# A Minibinder Interface with FliW

The target is the bacterial flagellar assembly factor FliW.

Target sequence: MSWTSLTGGGRKNSRAGSPATVLPEAEDVEAATQRHAIVSTTRFGDLEIDQERVITMTAPFWGFPGSTRFFLQSHSGNSPLMWLQSIDDPALAFVVVPPAVIDREFKPPITGPVRKELGIDRDGDLDVLVILTVPAGRPREMTANLLAPVVINVRKRLAKQVLLDPVQYDPCWPVFG

Starting minibinder: MASIKEQRVLLMRDILKYHLEEVKDNSGKYSAAAKKDQLEIYEEMAKDFKKKGADEEEIQEILKKMKEYLK

Backbone model:
């Protein structure tokens, strides 16, 4: 990518016209444009979302190829229960939690290839969430998908749903049992 | 920095809040028998959560709101 055409600014790069760094004004305009994005959601209405909170999927969730941009919305300020809300589809959100509140022993191996794909250079970059399934009309039968956690680089805001070993990890782990 | 035990307590409360919103959105479609069955389930969940350390006042407030939609 060579550059984006944007309004002027004082941060021109004198490099020999190589790609994205010729346009310092692009970063300023992009930051201002992306600092407050209005996202429509079925559950929460219109929300102002700081662009730094946007999480980009390096591969789409299975069954949802058109949704690659998400953000986390907490149920309350201290709550481990969150919505992973699609920016691309107002009606799509996953209910997620940190796995430790479900199973303290859940410490999935995150492989070198996954770490490279997500740009995870240090352990502090790595976070893991698991998706909850709530059966209609049977709230006590809520399960966590420990087979396919969402692995996140929190610094770069990249994420991927990773399939683990189905012999070892349960896609329907009981939340209450 | 909340402990895992504290986070699990908050999870229980917020799972009930999640279900309150589902009840608000869908209870108009329930039969009277289904409303009664749902309320019994949530009352049992609330009792269990309180035994496990959830804040009684918060849980009861959520349950009161559910009862308005499921009565």
């Amino acid at each position: 990518m060579s550059w984006t055409s944007l309004t002027g600014g004082g941060r021109k790069n004198s490099r020999a016209g190589s790609p994205a760094t010729v346009l310092p004004e692009a970063e300023d305009v992009e930051a201002a444009t992306q600092r407050h994005a209005i996202v429509s959601t079925t559950r929460f209405g219109d929300l102002e979302i700081d662009q730094e909170r946007v999480i980009t999927m390096t591969a789409p969730f299975w069954g949802f190829p058109g949704s690659t941009r998400f953000f986390l919305q907490s149920h309350s300020g201290n709550s481990p229960l969150m919505w992973l809300q699609s920016i691309d589809d107002p009606a799509l959100a996953f209910v997620v939690v940190p796995p430790a509140v479900i199973d303290r022993e859940f410490k999935p191996p995150i492989t070198g290839p996954v770490r490279k794909e997500l740009g995870i250079d240090r352990d502090g970059d790595l976070d893991v969430l698991v998706i909850l399934t709530v059966p209609a009309g049977r709230p006590r039968e809520m399960t966590a998908n420990l087979l396919a956690p969402v692995v996140i680089n929190v610094r770069k805001r990249l994420a991927k749903q990773v399939l683990l070993d189905p012999v070892q990890y349960d896609p329907c782990w009981p939340v209450f049992g | 920095m909340a402990s895992i035990k504290e986070q699990r307590v908050l999870l229980m409360r917020d799972i009930l809040k999640y279900h309150l919103e589902e009840v608000k959105d869908n209870s108009g479609k329930y039969s009277a028998a289904a409303k009664k069955d749902q309320l019994e389930i949530y009352e049992e969940m609330a009792k269990d959560f309180k035994k496990k350390g959830a804040d009684e006042e918060e849980i009861q407030e959520i349950l009161k709101k559910m009862k308005e939609y499921l009565k």

All structures and binding outcomes here come from computational prediction, not from measurement.

## Along the first helix

Round 1 makes two replacements in the binder's first helix, Arg8→Gln and Glu22→Met. Arg8 hydrogen-bonds to the backbone of target Val101 and Val175, and Glu22 forms a salt bridge with target Arg43. The variant ranks lower, so the starting design remains the parent, the best design so far. Gln8 keeps only the Val101 bond and Met22 finds no stable partner, so lost polar pairing is a plausible cause.

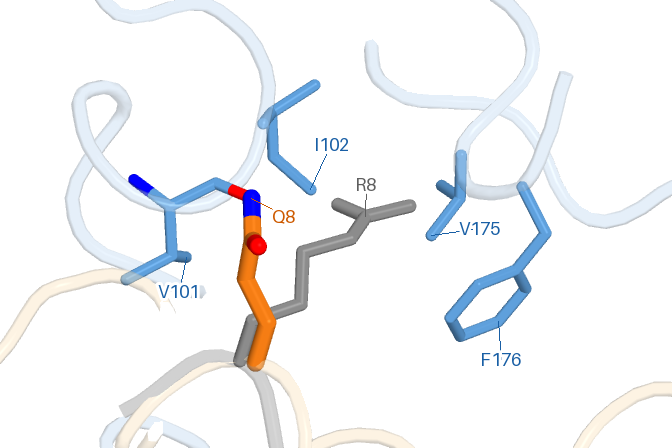
Arg8→Gln near target Val101 and Val175, with the old side chain gray, the new one orange and target residues blue. Here and below, any dashes link polar atoms that lie close in one sampled model; only those that persist from model to model count as bonds in the text.

Round 2 combines Arg8→Gln with His19→Phe and, in the second helix, Ile41→Thr. His19 and Ile41 both rest on target Pro139. Predicted binding is improved, and this becomes the parent. Gln8 lies against Val101, Thr41 stays on Pro139, and binder Glu44 gains a salt bridge to target Arg140. Phe19 extends to target Val134 and Met142, a nonpolar patch that probably suits it better than histidine. Since both rounds include Gln8, Met22 now looks the likelier liability in round 1.

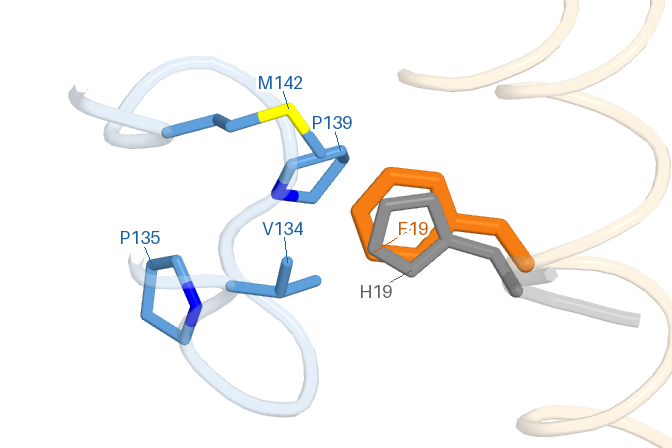
His19→Phe beside target Val134, Pro139 and Met142.

In round 3, Ala2→Leu alters a loop residue with no lasting contact, while Ile15→Leu alters one lying against target Met142 and Phe176. The pair outperforms the parent in silico and is carried forward. Leu2 grazes target Asn78, and Leu15 adds target Leu81, perhaps because branching farther from the backbone fits this hydrophobic surface better.

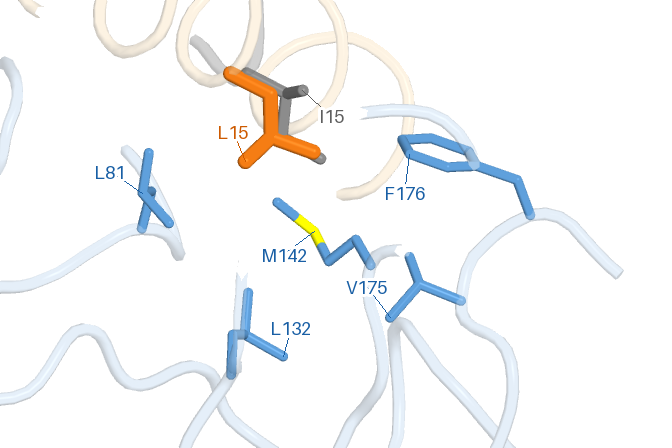
Ile15→Leu among target Leu81, Met142 and Phe176.

## Around the target's His75 and Leu81

Round 4 introduces Lys17→Glu, Glu44→Arg and Phe49→Tyr, whose original side chains meet target His75, Arg140 and Phe176, respectively. The design ranks below the parent. Glu17 hydrogen-bonds to His75, but Arg44 and Tyr49 both disengage. Charge repulsion from Arg140, or a hydroxyl at a nonpolar contact, could be responsible.

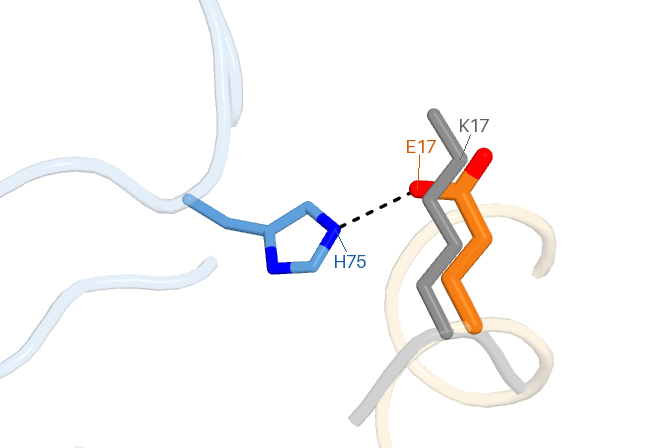
Lys17→Glu next to target His75.

Round 5 tests Leu10→Lys, Asp14→Thr and Met45→Ile. Leu10 touches target Asn78, and Met45 covers target Pro139, Arg140 and Phe176. Asp14 sits against target His75 and Leu81 while hydrogen-bonding to Ser76 and Ser79. Predicted binding is sharply reduced. No reliable bound arrangement emerges, so contacts cannot identify the cause.

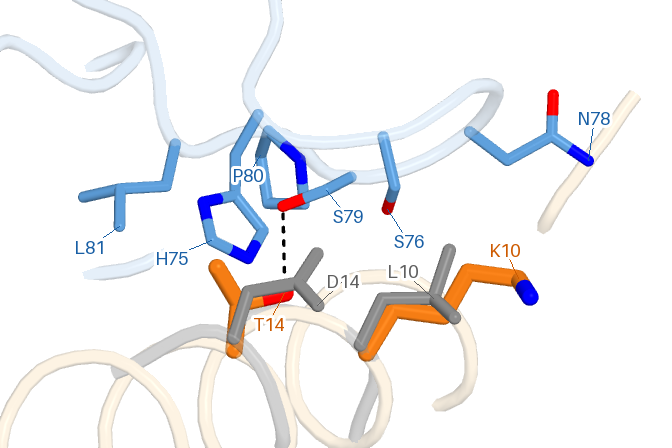
Asp14→Thr and Leu10→Lys along the target segment from His75 to Leu81.

Round 6 pairs Leu11→Val, at a contact with target Leu81 and Val101, with Gln38→Tyr, beside target Gly137. The ranking is essentially unchanged, and the parent stays. Val11 trades Leu81 for target Pro80 and Val97. Tyr38 reaches target Pro139 as binder Thr41 and Tyr42 leave it, suggesting that packing is merely redistributed.

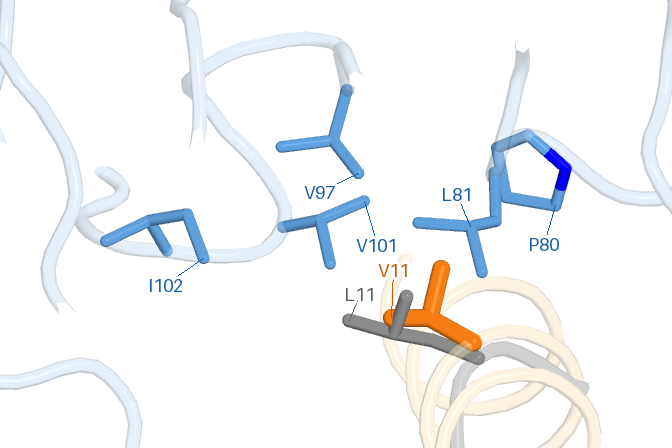
Leu11→Val near target Pro80, Leu81, Val97 and Val101.

Round 7 applies Arg13→Ile, Asp14→Asn and Phe49→Tyr. Arg13 and Asp14 both hydrogen-bond to target Ser76, and Phe49 touches target Phe176. This combination underperforms badly in silico. Ile13 and Tyr49 make no lasting contact, and Gln8 loses a backbone hydrogen bond to target Val101. Asn14 keeps the aspartate's partners, so any cost at that position may lie in the missing charge.

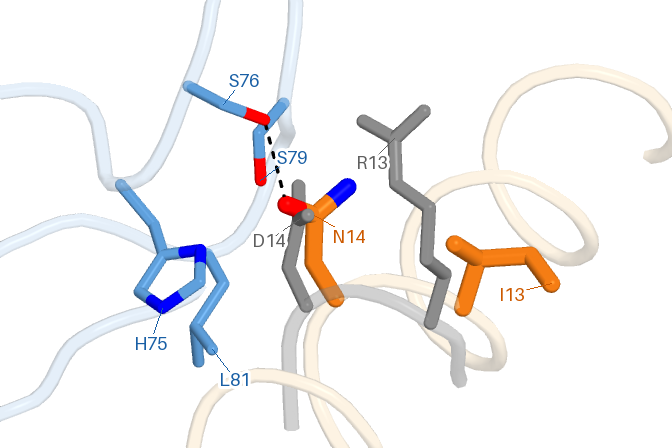
Asp14→Asn and Arg13→Ile facing target His75, Ser76, Ser79 and Leu81.

In round 8, Asp14→Asn, at the same serine-bearing loop, accompanies Phe19→Val and Met45→Leu. Phe19 spans target Val134, Pro139 and Met142, and Met45 shares Pro139. The variant ranks far lower, and its placement on the target is uncertain. Valine may be too small for the patch, though none of the three replacements is isolated.

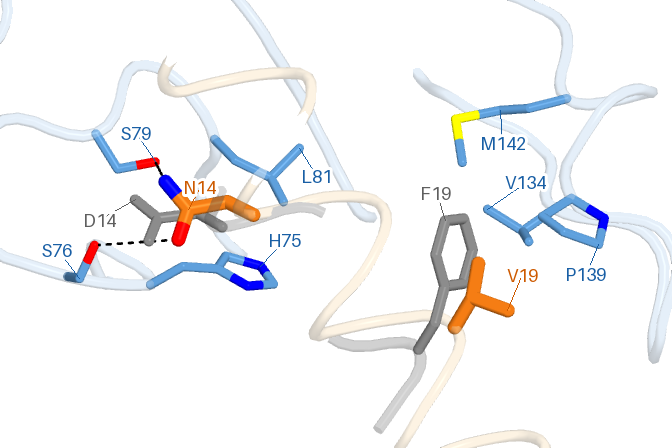
Asp14→Asn and Phe19→Val with target residues including Ser76, Ser79, Val134, Pro139 and Met142.

## The hydrophobic face and its polar borders

Round 9 brings Leu15→Ser, Gln38→Glu and Glu44→Asp. Leu15 contacts target Leu81, Met142 and Phe176, Gln38 meets target Gly137, and Glu44 pairs with target Arg140. Predicted binding is about the same, and the parent is retained. Ser15 keeps only Phe176, Glu38 scarcely reaches Gly137, and Asp44 loses the salt bridge. New contacts may compensate: binder Ile4 meets target Ala100, and binder Lys52 bonds to the Phe176 backbone.

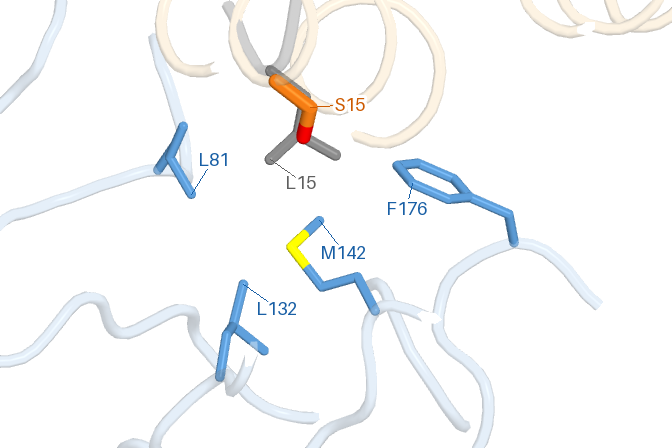
Leu15→Ser near target Leu81, Met142 and Phe176.

Round 10 installs two aromatics, Gln8→Trp and Leu10→Tyr. Gln8 packs against target Val101 and bonds to its backbone, while Leu10 touches target Asn78. The result falls far below the parent in rank. Trp8 contacts Val101 and target Val175 without that bond, and Tyr10 remains on Asn78. The rings may be too bulky, but the contacts do not explain so large a drop.

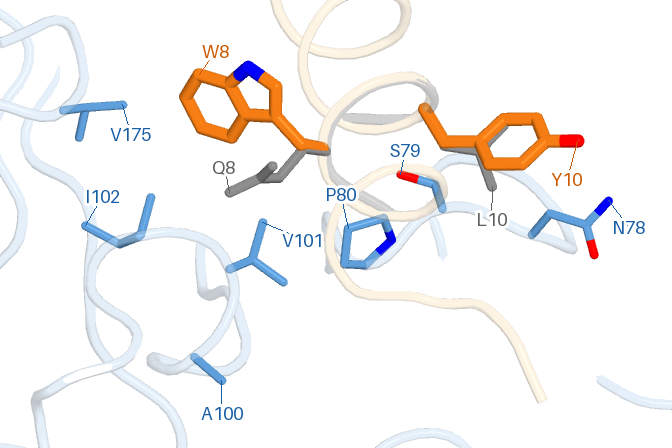
Gln8→Trp and Leu10→Tyr near target Asn78, Val101 and Val175.

Round 11 comprises Gln8→Leu, Lys17→Ala and Gln38→Ala, removing polar side chains from target Val101, His75 and Gly137, respectively. Predicted binding is greatly reduced. Leu8 still touches Val101 but cannot hydrogen-bond through its side chain, both alanines largely withdraw, and binder Ile4 leaves target Arg104. Several small losses probably accumulate.

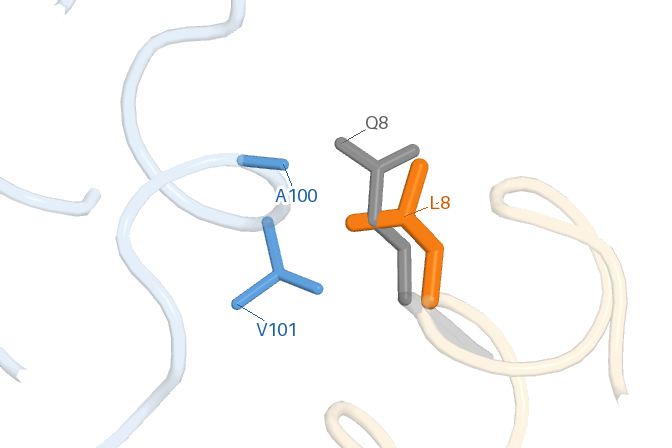
Gln8→Leu beside target Ala100 and Val101.

Round 12 joins Lys17→Glu, against target His75, with Ala34→Glu, at a second-helix position without stable target contact. The variant ranks level with the parent and is not kept. Glu17 adds a hydrogen bond to His75, while Glu34 remains unengaged. The bond apparently brings little, and Glu17 seems an unlikely source of the decline in round 4.

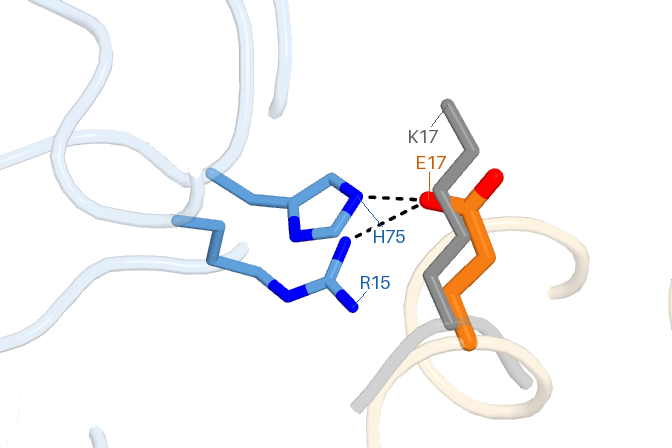
Lys17→Glu with target Arg15 and His75.

Round 13 makes Leu2→Phe, Leu15→Ile and Glu44→Met. Leu2 brushes target Asn78, Leu15 meets target Leu81, Met142 and Phe176, and Glu44 pairs with target Arg140. The design underperforms in silico. Phe2 settles against Asn78, but Ile15 gives up Leu81 and Met44 cannot form the salt bridge. Similar losses are tolerated in round 9, so they explain this result only in part.

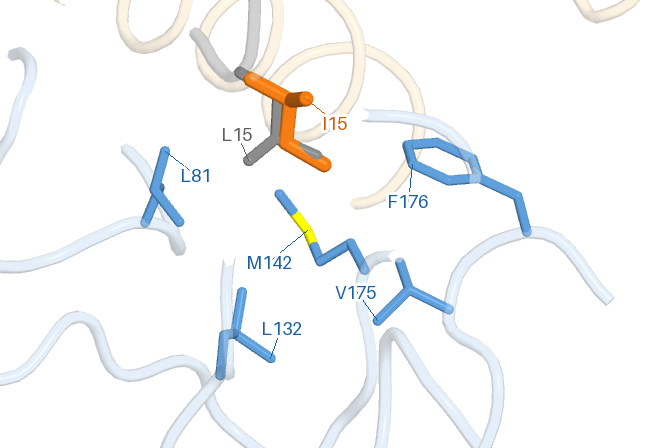
Leu15→Ile among target Leu81, Met142 and Phe176.

## The helix ends and connecting loops

Round 14 combines Ile4→Leu, Lys17→Glu and Asp48→Glu. Ile4 touches target Arg104, Lys17 touches target His75, and Asp48 has no stable partner. The variant ranks higher and becomes the parent. Leu4 adds target Ala100 and Val101, Glu17 bonds to His75, and the longer Glu48 forms a salt bridge with target Arg140. Binder Gln7 also engages target Trp3, while Gln8 loses its backbone bond. Given round 12, Leu4 and Glu48 are the likelier contributors.

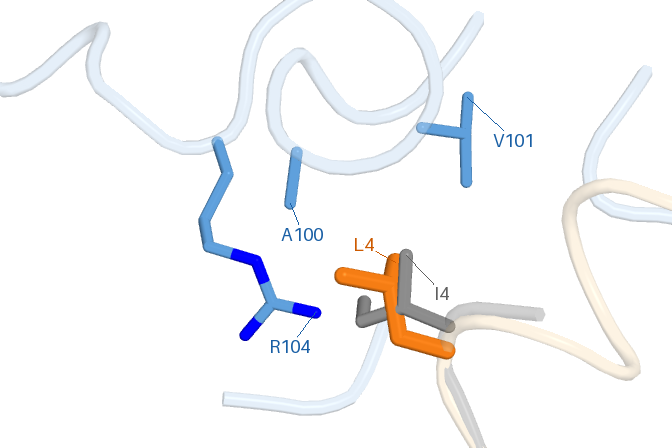
Ile4→Leu against target Ala100, Val101 and Arg104.

Round 15 tries Leu4→Ile, Asp14→Asn and Glu21→Gln. Leu4 covers target Ala100, Val101 and Arg104, Asp14 bonds to target Ser79, and Glu21 grazes target Arg43. Predicted binding is reduced. Ile4 loses Val101 and Gln21 disengages, whereas Asn14 preserves the aspartate's contacts. Poorer packing at position 4 and the removal of negative charge are both possible causes.

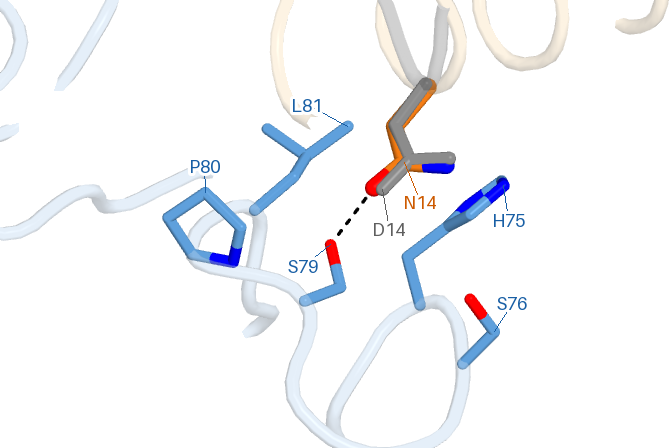
Asp14→Asn beside target His75, Ser79 and Leu81.

In round 16, Leu4→Phe, at the Val101 patch, accompanies Tyr18→Thr and Phe19→Met. Tyr18 contacts target Arg43, Trp83, Val95 and Val134, and Phe19 contacts target Val134, Pro139, Met142 and Phe176. The design ranks far lower. The binder shifts position: Phe4 loses target Ala100, Thr18 touches target Trp3 and Trp83, and Met19 retains only Pro139. The adjacent rings probably anchor the helix in a way their replacements cannot.

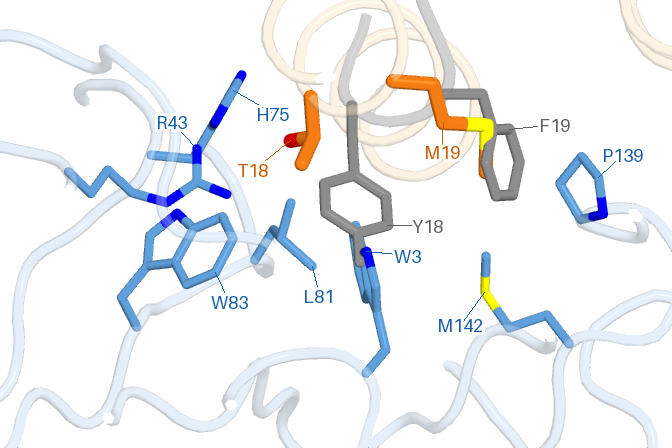
Tyr18→Thr and Phe19→Met with target residues including Trp3, Trp83, Pro139 and Met142.

Round 17 changes two binder loops through Tyr30→Phe and Ala54→Val. Tyr30 only skims target Gly137, and Ala54 makes no lasting contact. The variant outperforms the parent in silico and is adopted. Phe30 lies against target Ala136 and Gly137, although binder Gln7 leaves target Trp3. Removing the hydroxyl may let the ring settle on this small-residue loop, but an indirect effect of Val54, still unengaged, cannot be excluded.

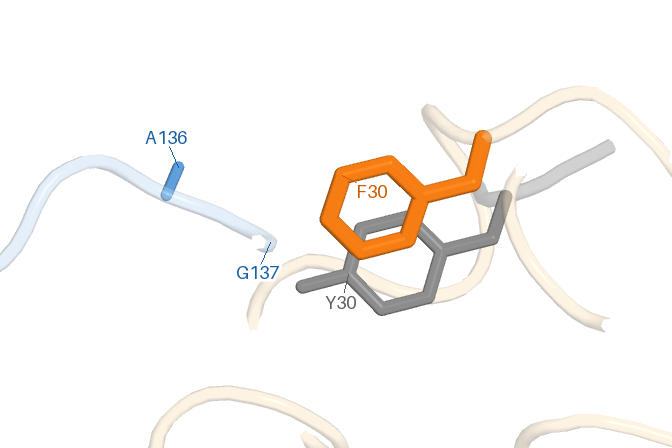
Tyr30→Phe beside target Ala136 and Gly137.

## The interface as a whole

The round 17 design is the overall best, ranking far above the start with a confidently predicted interface. It carries the replacements from rounds 2, 3, 14 and 17.

Final sequence: MLSLKEQQVLLMRDLLEYFLEEVKDNSGKFSAAAKKDQLETYEEMAKEFKKKGVDEEEIQEILKKMKEYLK

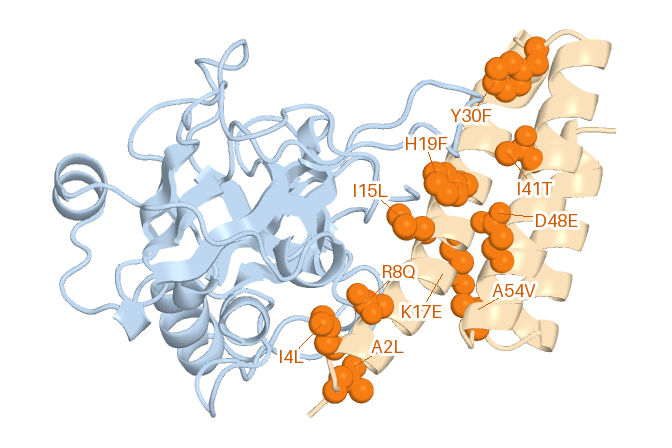
The final complex, with the target pale blue, the binder pale orange and side chains that differ from the start as orange spheres.

The predictions favor a largely hydrophobic first helix on FliW. Binder Tyr18 and Phe19 supply rings for the surface formed by target Trp83, Val95, Val134, Pro139 and Met142. Leucines at binder positions 4, 11 and 15 cover the target's Val101 and Leu81 patches, although 11 and 15 tolerate smaller residues in the combinations tested. Binder Phe30 suits the target's Ala136–Gly137 loop, while Met45 and Phe49 meet target Phe176.

At the polar borders, the predictions favor binder Asp14 by target His75 and Ser79, Gln8 by target Val101, and a long acidic side chain such as Glu48 near target Arg140. They disfavor replacing Asp14 or Met45, giving up the rings at 18 and 19, placing leucine or tryptophan at 8, and adding a hydroxyl at 49. Every round changes several residues, so these preferences remain inferences from combinations.